The starting design is a 93-residue minibinder that pairs one strand with a strand of its target, a PqqD family protein from Eubacteriales, and lays two helices against the target's sheet.

Target sequence: MKIKDGFIYRQVAGQHVVIPVGENIADFNGIVNLNETAAFMWLKLQEGSSQEQLVAALQNEFDVDAQQALQDVAAFVQDLRELKAIADE

Starting binder: QRLLEFFEEYEYFAYYPISRSPNNQIELLFPGDDEEGMEAFLDILEYLIEEFKNEDFDEDDEDDEELLDRLYDMKDDVKERLRRFRRWLRENQ

Folding the sequences together gives this model.
């Protein structure tokens, strides 16, 4: 799983902000605000990651148990698929 | 569609992260379909543009340039939509 090209991530005023550019504007023309754990996962997915790798990374970085990490990753990935932000057809 | 309740009571810029960890992972910010929603989104855009320009913007970074251009494009688009909406209200009252 990897984030599609055409999304810009920046931290602005303490907010984790993602904005679609180019072709991705047609699917969503607005601002995506990510919480701290979502921003961490977004940055990992920019490099590419499996769901299992994301779960492990989340547990290593945050104080969450395996069940919570699995739920958080699954929910985040589903949200990104609804935004058409994932490139793994 | 509900606006994912992130405009709930127009507290769209409450400090982040403010709610249940970690189920509030993503907030979608967009202008909405009414005057109050468009005005609220303009306030968000103006805040982000000013903060980005003053604190984080690197003029040598192509992604920062594109982000700033995109924010201004959104702002201009919403301002035009708001002008058309206000004109429509005057003409249909």
């Amino acid at each position: 799983m990897k984030i599609k090209d055409g999304f810009i991530y920046r931290q602005v005023a303490g907010q984790h902000v993602v904005i679609p550019v180019g072709e991705n504007i047609a699917d969503f023309n607005g601002i995506v605000n990510l919480n701290e754990t979502a921003a961490f996962m977004w940055l990992k997915l920019q490099e590419g990651s499996s769901q299992e790798q994301l779960v492990a990374a989340l547990q290593n970085e945050f104080d969450v148990d395996a069940q919570q990490a699995l739920q958080d990753v699954a929910a985040f990935v589903q949200d990104l698929r609804e935004l058409k932000a994932i490139a793994d057809e | 569609q509900r606006l994912l309740e992130f405009f709930e009571e127009y507290e769209y810029f409450a400090y982040y992260p403010i709610s249940r960890s970690p189920n509030n992972q993503i907030e979608l910010l967009f202008p909405g379909d009414d005057e109050e929603g468009m005005e609220a989104f303009l306030d968000i855009l103006e805040y982000l543009i000013e903060e980005f320009k003053n604190e984080d913007f690197d003029e040598d970074d192509e992604d920062d340039e594109e982000l700033l251009d995109r924010l201004y494009d959104m702002k201009d688009d919403v301002k035009e939509r708001l002008r058309r909406f206000r004109r429509w209200l005057r003409e249909n009252q």

Binder E27 and L29 form backbone hydrogen bonds with target N33 and I31, while binder I26 and L28 rest on a hydrophobic surface that includes target V32, L34, F76 and L83. The binder's first helix covers target V12 and A13, and its second gathers L67, R70, L71 and M74 around target I19.

Every structure and outcome here is a computed prediction, not a measurement. Each round edits the parent, meaning the best binder so far.

## Round 1

Q: What follows from Y16A/S21P, in the binder's first strand and a nearby loop?

A: The variant scores level with the parent, which stays. Neither position holds a steady contact with the target before or after.

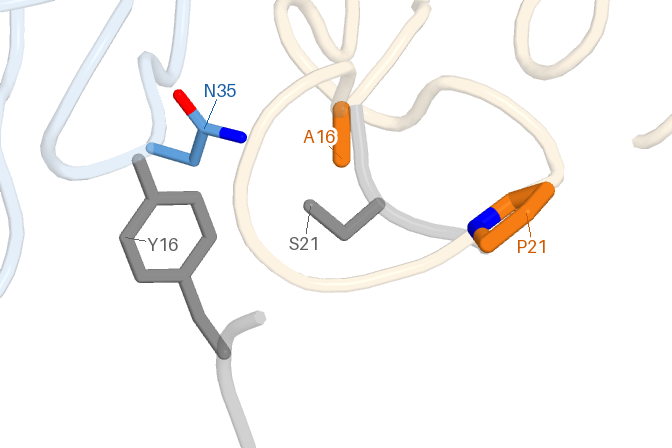
Y16A/S21P near target N35, with the old binder overlaid on the new pose, old side chains gray, new ones orange and target residues blue. Each close-up shows one of several predicted models, with close polar atoms joined by dashes; the description keeps to bonds found in a majority of the models.

## Round 2

Q: How does P17W/Q25E, in the first strand and the loop before the pairing strand, fare?

A: It scores below the parent and is dropped. Binder position 17 makes no lasting contact either way. Binder E25 keeps the backbone bond to target N35 but loses glutamine's contacts with target F76 and brings a negative charge near target D72, suggesting repulsion.

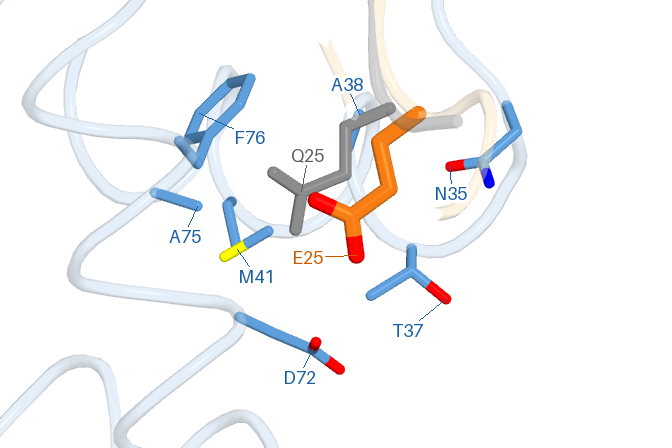
Q25E among target N35, D72 and F76.

## Round 3

Q: What about Q25L/E27D/L71S, spanning that loop, the pairing strand and the second helix?

A: The set is far inferior by the score and is discarded. In the parent, these positions contact target N35, N33 and I19, respectively. The variant cannot be placed reliably. Putting polar serine against a hydrophobic residue may contribute, but no edit is isolated.

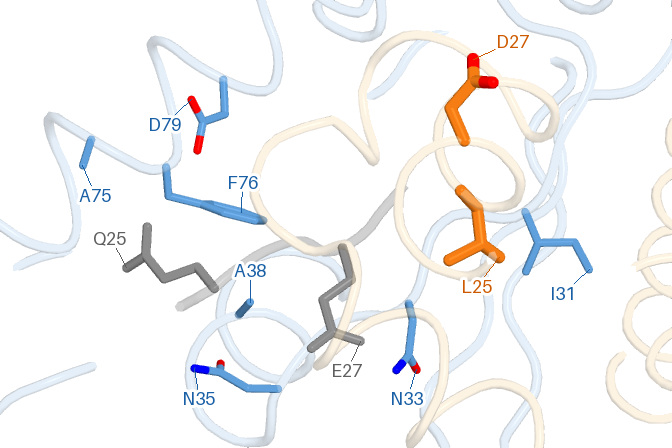
Q25L/E27D overlaid on the earlier pose, near target N33, N35 and F76.

## Round 4

Q: What does E51H do in the first helix?

A: It is computed to be favorable and is carried forward. Both side chains lie against target A13, so that contact does not explain the gain. Elsewhere, binder D61 gains a salt bridge to target R10 as binder D56 loses its backbone bond there, and binder D63 reaches target I8.

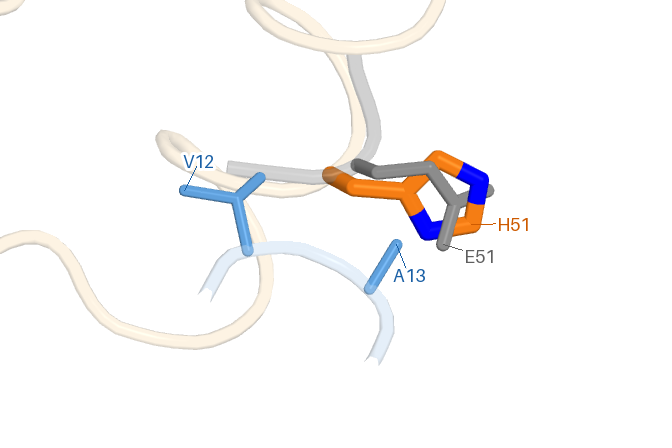
E51H beside target V12 and A13.

## Round 5

Q: How does M74L, in the second helix, compare?

A: Leucine is inferior by the score, so methionine stays. Methionine spans target I19, G30 and I31, whereas the shorter, branched leucine keeps only G30. Binder D63 also leaves target I8. Reduced packing may be the cost in this parent.

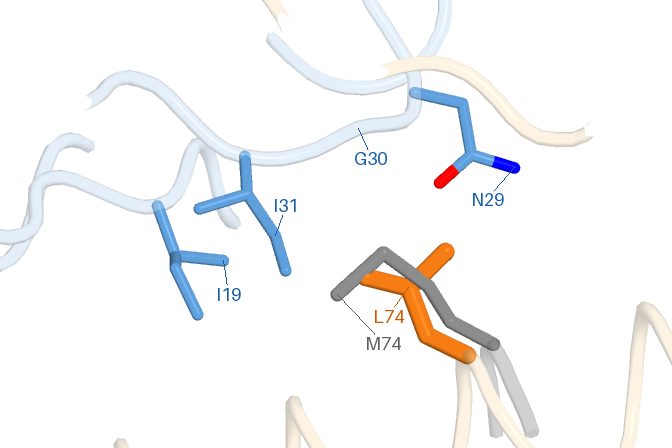
M74L facing target I19, G30 and I31.

## Round 6

Q: What comes of R2A/D77Y, near the N-terminus and in the second helix?

A: The pair is computed to be unfavorable and is set aside. Alanine loses the arginine's contact with target N35, while binder position 77 has no steady partner in either form. The lost contact could matter, though an indirect effect of tyrosine remains possible.

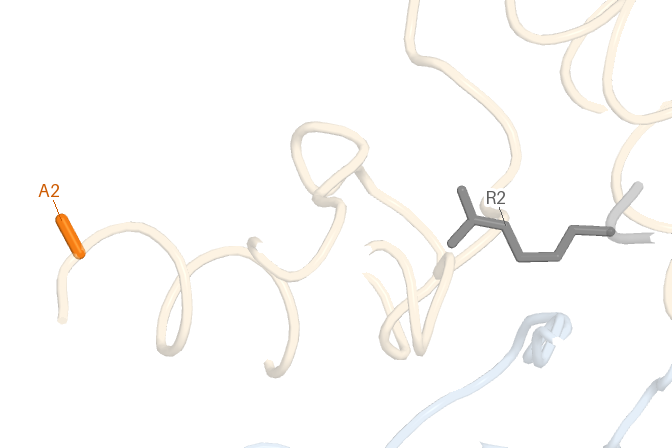
R2A with the old binder overlaid on the new pose and no target residue close enough to draw.

## Round 7

Q: Where does F41L/H51D, both in the first helix, land?

A: It scores far below the parent, which is retained. Binder F41 and H51 ordinarily touch target I31 and A13, but the variant has no dependable docking arrangement. Losing an aromatic ring or placing an acid beside a nonpolar patch could each be responsible.

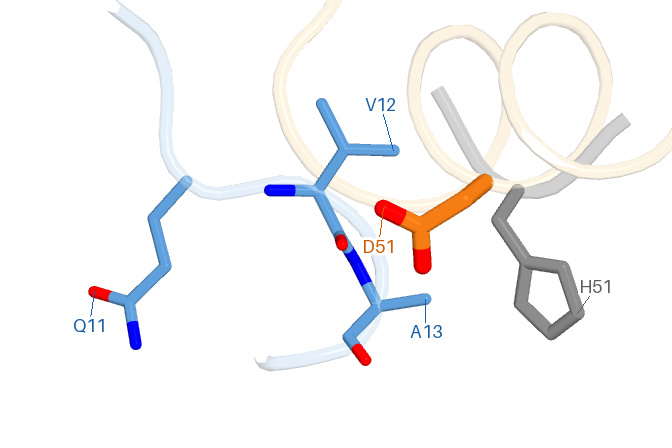
H51D overlaid on the earlier pose, beside target Q11, V12 and A13.

## Round 8

Q: What is the effect of L29I/D56V, in the pairing strand and first helix?

A: The variant is superior by the score and becomes the parent. Binder I29 preserves the backbone bond and packing with target I31, and V56, like the aspartate, only grazes the target. Isoleucine's preference for strands might help. The contacts do not explain the gain, and binder M74 even loses target I19 and I31.

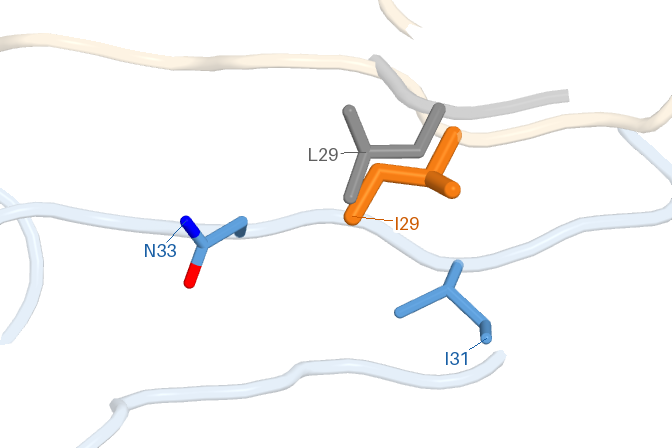
L29I alongside target I31 and N33.

## Round 9

Q: How does S21G/L71K, in the loop and second helix, turn out?

A: It is computed to be strongly unfavorable and is not kept. In the parent, binder S21 hydrogen-bonds to target D72 and binder L71 touches target I19. No trustworthy pose emerges for the variant. Charged lysine at a hydrophobic contact is a plausible cause, although glycine may also loosen the loop.

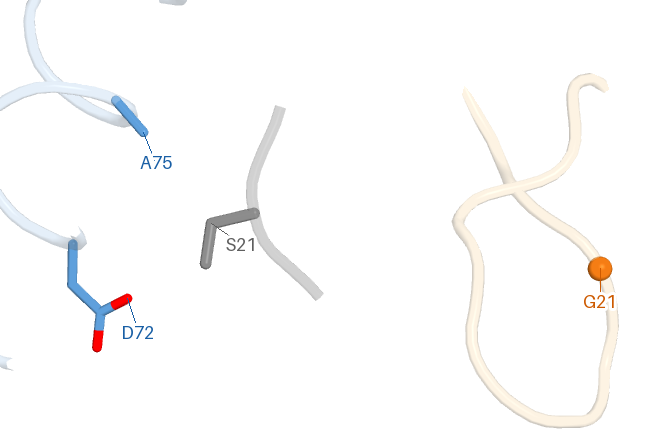
S21G overlaid on the earlier pose, near target D72 and A75.

## Round 10

Q: What happens with F7M/E27V/E66G, in an early loop, the pairing strand and the second helix?

A: This combination scores below the parent and is dropped. Binder M7 loses a glancing contact with target N33, and binder V27 keeps only the backbone bond to it. Binder G66 gives up packing against target I8 and V21 and may weaken the helix. These costs cannot be separated.

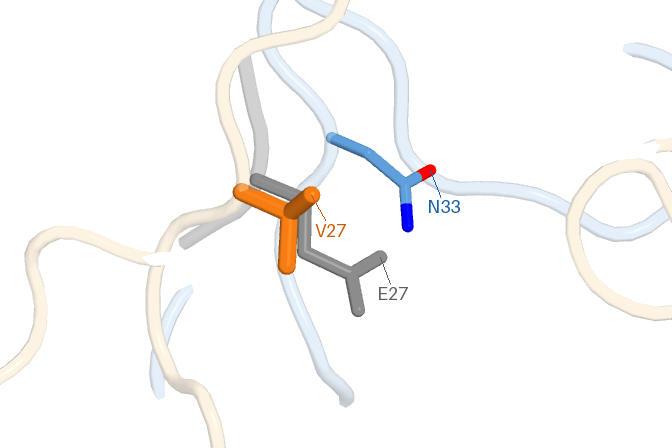
E27V opposite target N33.

## Round 11

Q: What results from Q25G/L67F/V78T, one edit in the loop and two in the second helix?

A: The variant scores above the parent, and all three edits carry forward. Binder G25 keeps the backbone bonds to target N35 without a side chain. Binder F67 retains target I8, R10 and I19 and adds V17, so its ring may cover the sheet more fully. Binder position 78 remains without a steady contact. The credit belongs to the set.

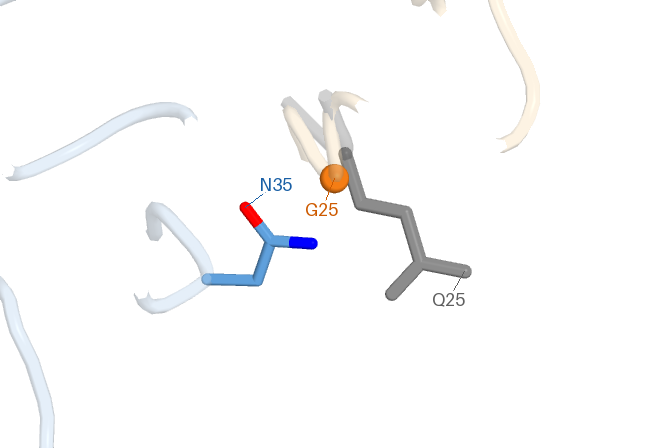
Q25G beside target N35.

## Round 12

Q: How does I18L/L28F/L48H, across the loop, pairing strand and first helix, compare?

A: By the score it is inferior, and the parent stands. Binder L18 loses target L83, and nearby binder R20 loses contacts with target Q78 and D79. The new phenylalanine meets the same partners as leucine, while binder H48 adds target V17 and a hydrogen bond to target Q15. The loop's losses may outweigh these additions.

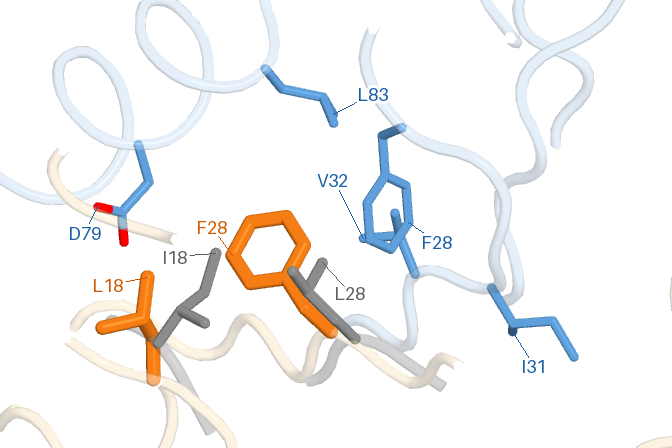
I18L/L28F near target F28, V32, D79 and L83.

## Round 13

Q: What does S21P/N23R/E27L do to the loop and pairing strand?

A: It scores about even with the parent and is not adopted. Binder positions 21 and 23 lose hydrogen bonds to target D72, but the arginine forms a salt bridge with target D79, perhaps compensating. Binder L27 keeps the backbone pairing with target N33.

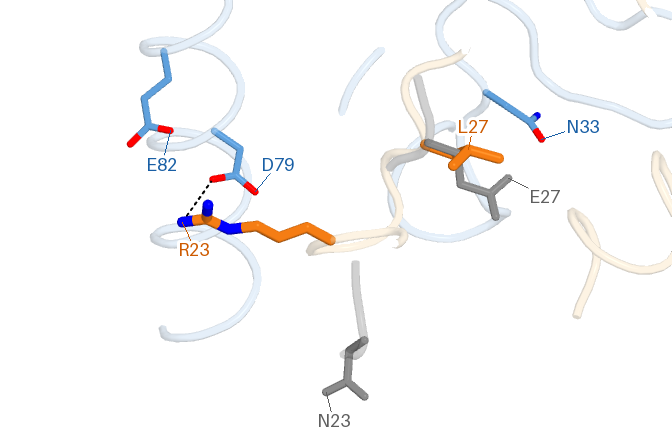
N23R/E27L near target N33, D79 and E82, with the old binder overlaid on the new pose.

## Round 14

Q: What follows from G25L/F41L/L71V, in the loop and both helices?

A: The result is far inferior by the score and is discarded. Binder L25 adds packing against target T37, A38, D72 and F76. However, binder L41 loses target I31, binder V71 scarcely reaches target I19, and other loop contacts disappear. The smaller helix side chains may leave gaps, or the added leucine may displace the loop.

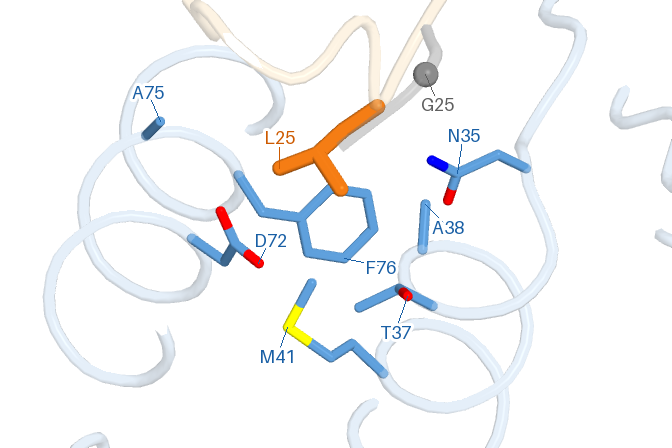
G25L among target N35, T37, A38, D72 and F76.

## Round 15

Q: How do the loop edits Y12R/N23R fare?

A: They are computed to be roughly neutral, leaving the parent in place. Binder position 12 has no steady contact either way. Binder R23 reaches target Q68 and trades a hydrogen bond to target D72 for a salt bridge, apparently an even exchange.

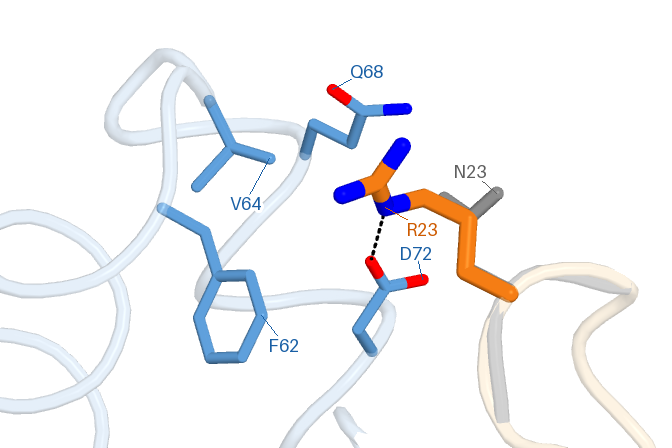
N23R near target Q68 and D72.

## Round 16

Q: What comes of D73E/M74L in the second helix?

A: The score is little changed, and neither edit is kept. Neither acid at binder position 73 engages the target. Binder L74 loses target I19 but holds G30 and I31 and adds N29, a broader footprint than in round 5.

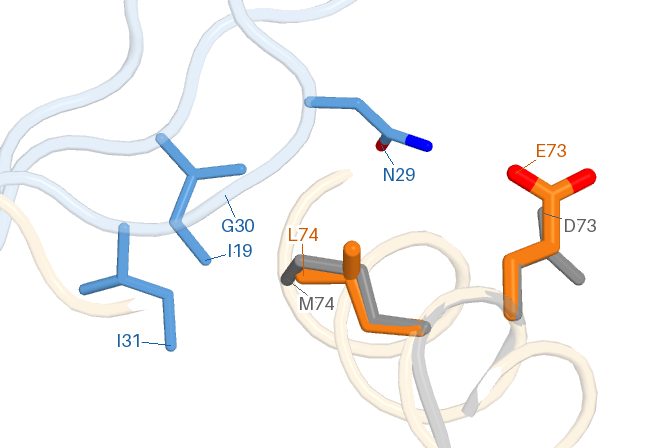
D73E/M74L with target I19, N29, G30 and I31.

## Round 17

Q: Where does L4E/E27L, near the N-terminus and in the pairing strand, land?

A: It scores alongside the parent, which stays. Binder position 4 lacks a steady partner throughout. Binder L27 gives up the side-chain hydrogen bond to target N33 but preserves the backbone one, which appears to matter more.

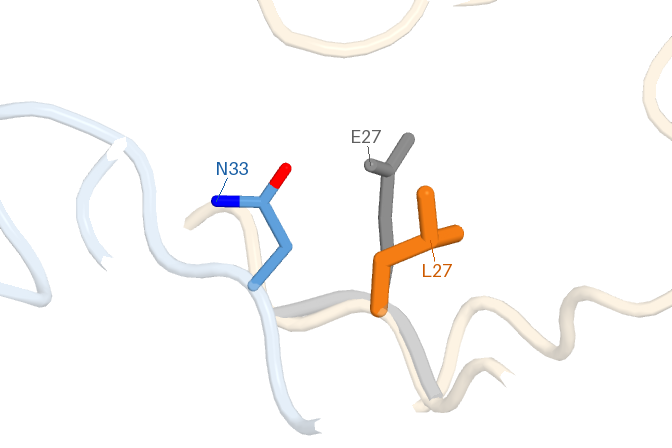
E27L opposite target N33.

## Round 18

Q: What does M74L do alone in the current parent?

A: It is computed to make little difference, and methionine remains. Leucine again exchanges target I19 for N29 while keeping G30 and I31. The same edit is unfavorable in round 5, so its effect seems to depend on the surrounding binder, possibly on how F67 covers the sheet.

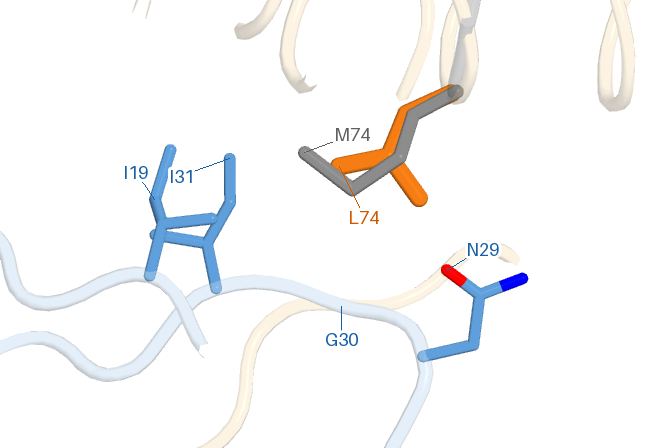
M74L against target I19, N29, G30 and I31.

## The resulting design

The best design comes from round 11, carries Q25G/L29I/E51H/D56V/L67F/V78T and scores far above the start, with a confidently predicted interface.

Final binder: QRLLEFFEEYEYFAYYPISRSPNNGIELIFPGDDEEGMEAFLDILEYLIEHFKNEVFDEDDEDDEEFLDRLYDMKDDTKERLRRFRRWLRENQ

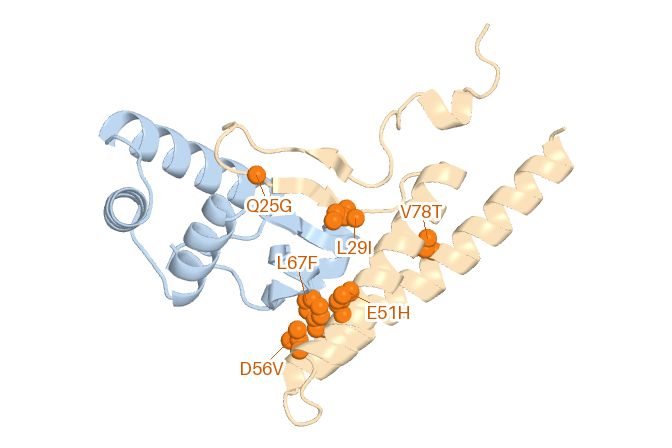
The whole final complex, with the target pale blue, the binder pale orange and side chains that differ from the start as orange spheres.

The predictions favor backbone pairing from binder G25, E27 and I29 to target N35, N33 and I31, with hydrophobic side chains at binder positions 26 and 28. Glycine suffices at binder position 25, and position 27 accepts glutamate or leucine.

They also favor substantial nonpolar side chains over the sheet: binder F41 on target I31, binder L48 and F52 on target V12, and binder F67, L71 and M74 around target I19. Beside target A13, binder H51 is preferred to glutamate. Complementary charges border these patches, with binder D61 and D64 meeting target R10, and binder R20 meeting target D79 and E82.

The predictions argue against shrinking binder F41, making L71 smaller or charged, stripping E66 to glycine, or putting glutamate or leucine at position 25. Each of these warnings comes from combined edits, so the blame on any single residue remains an inference.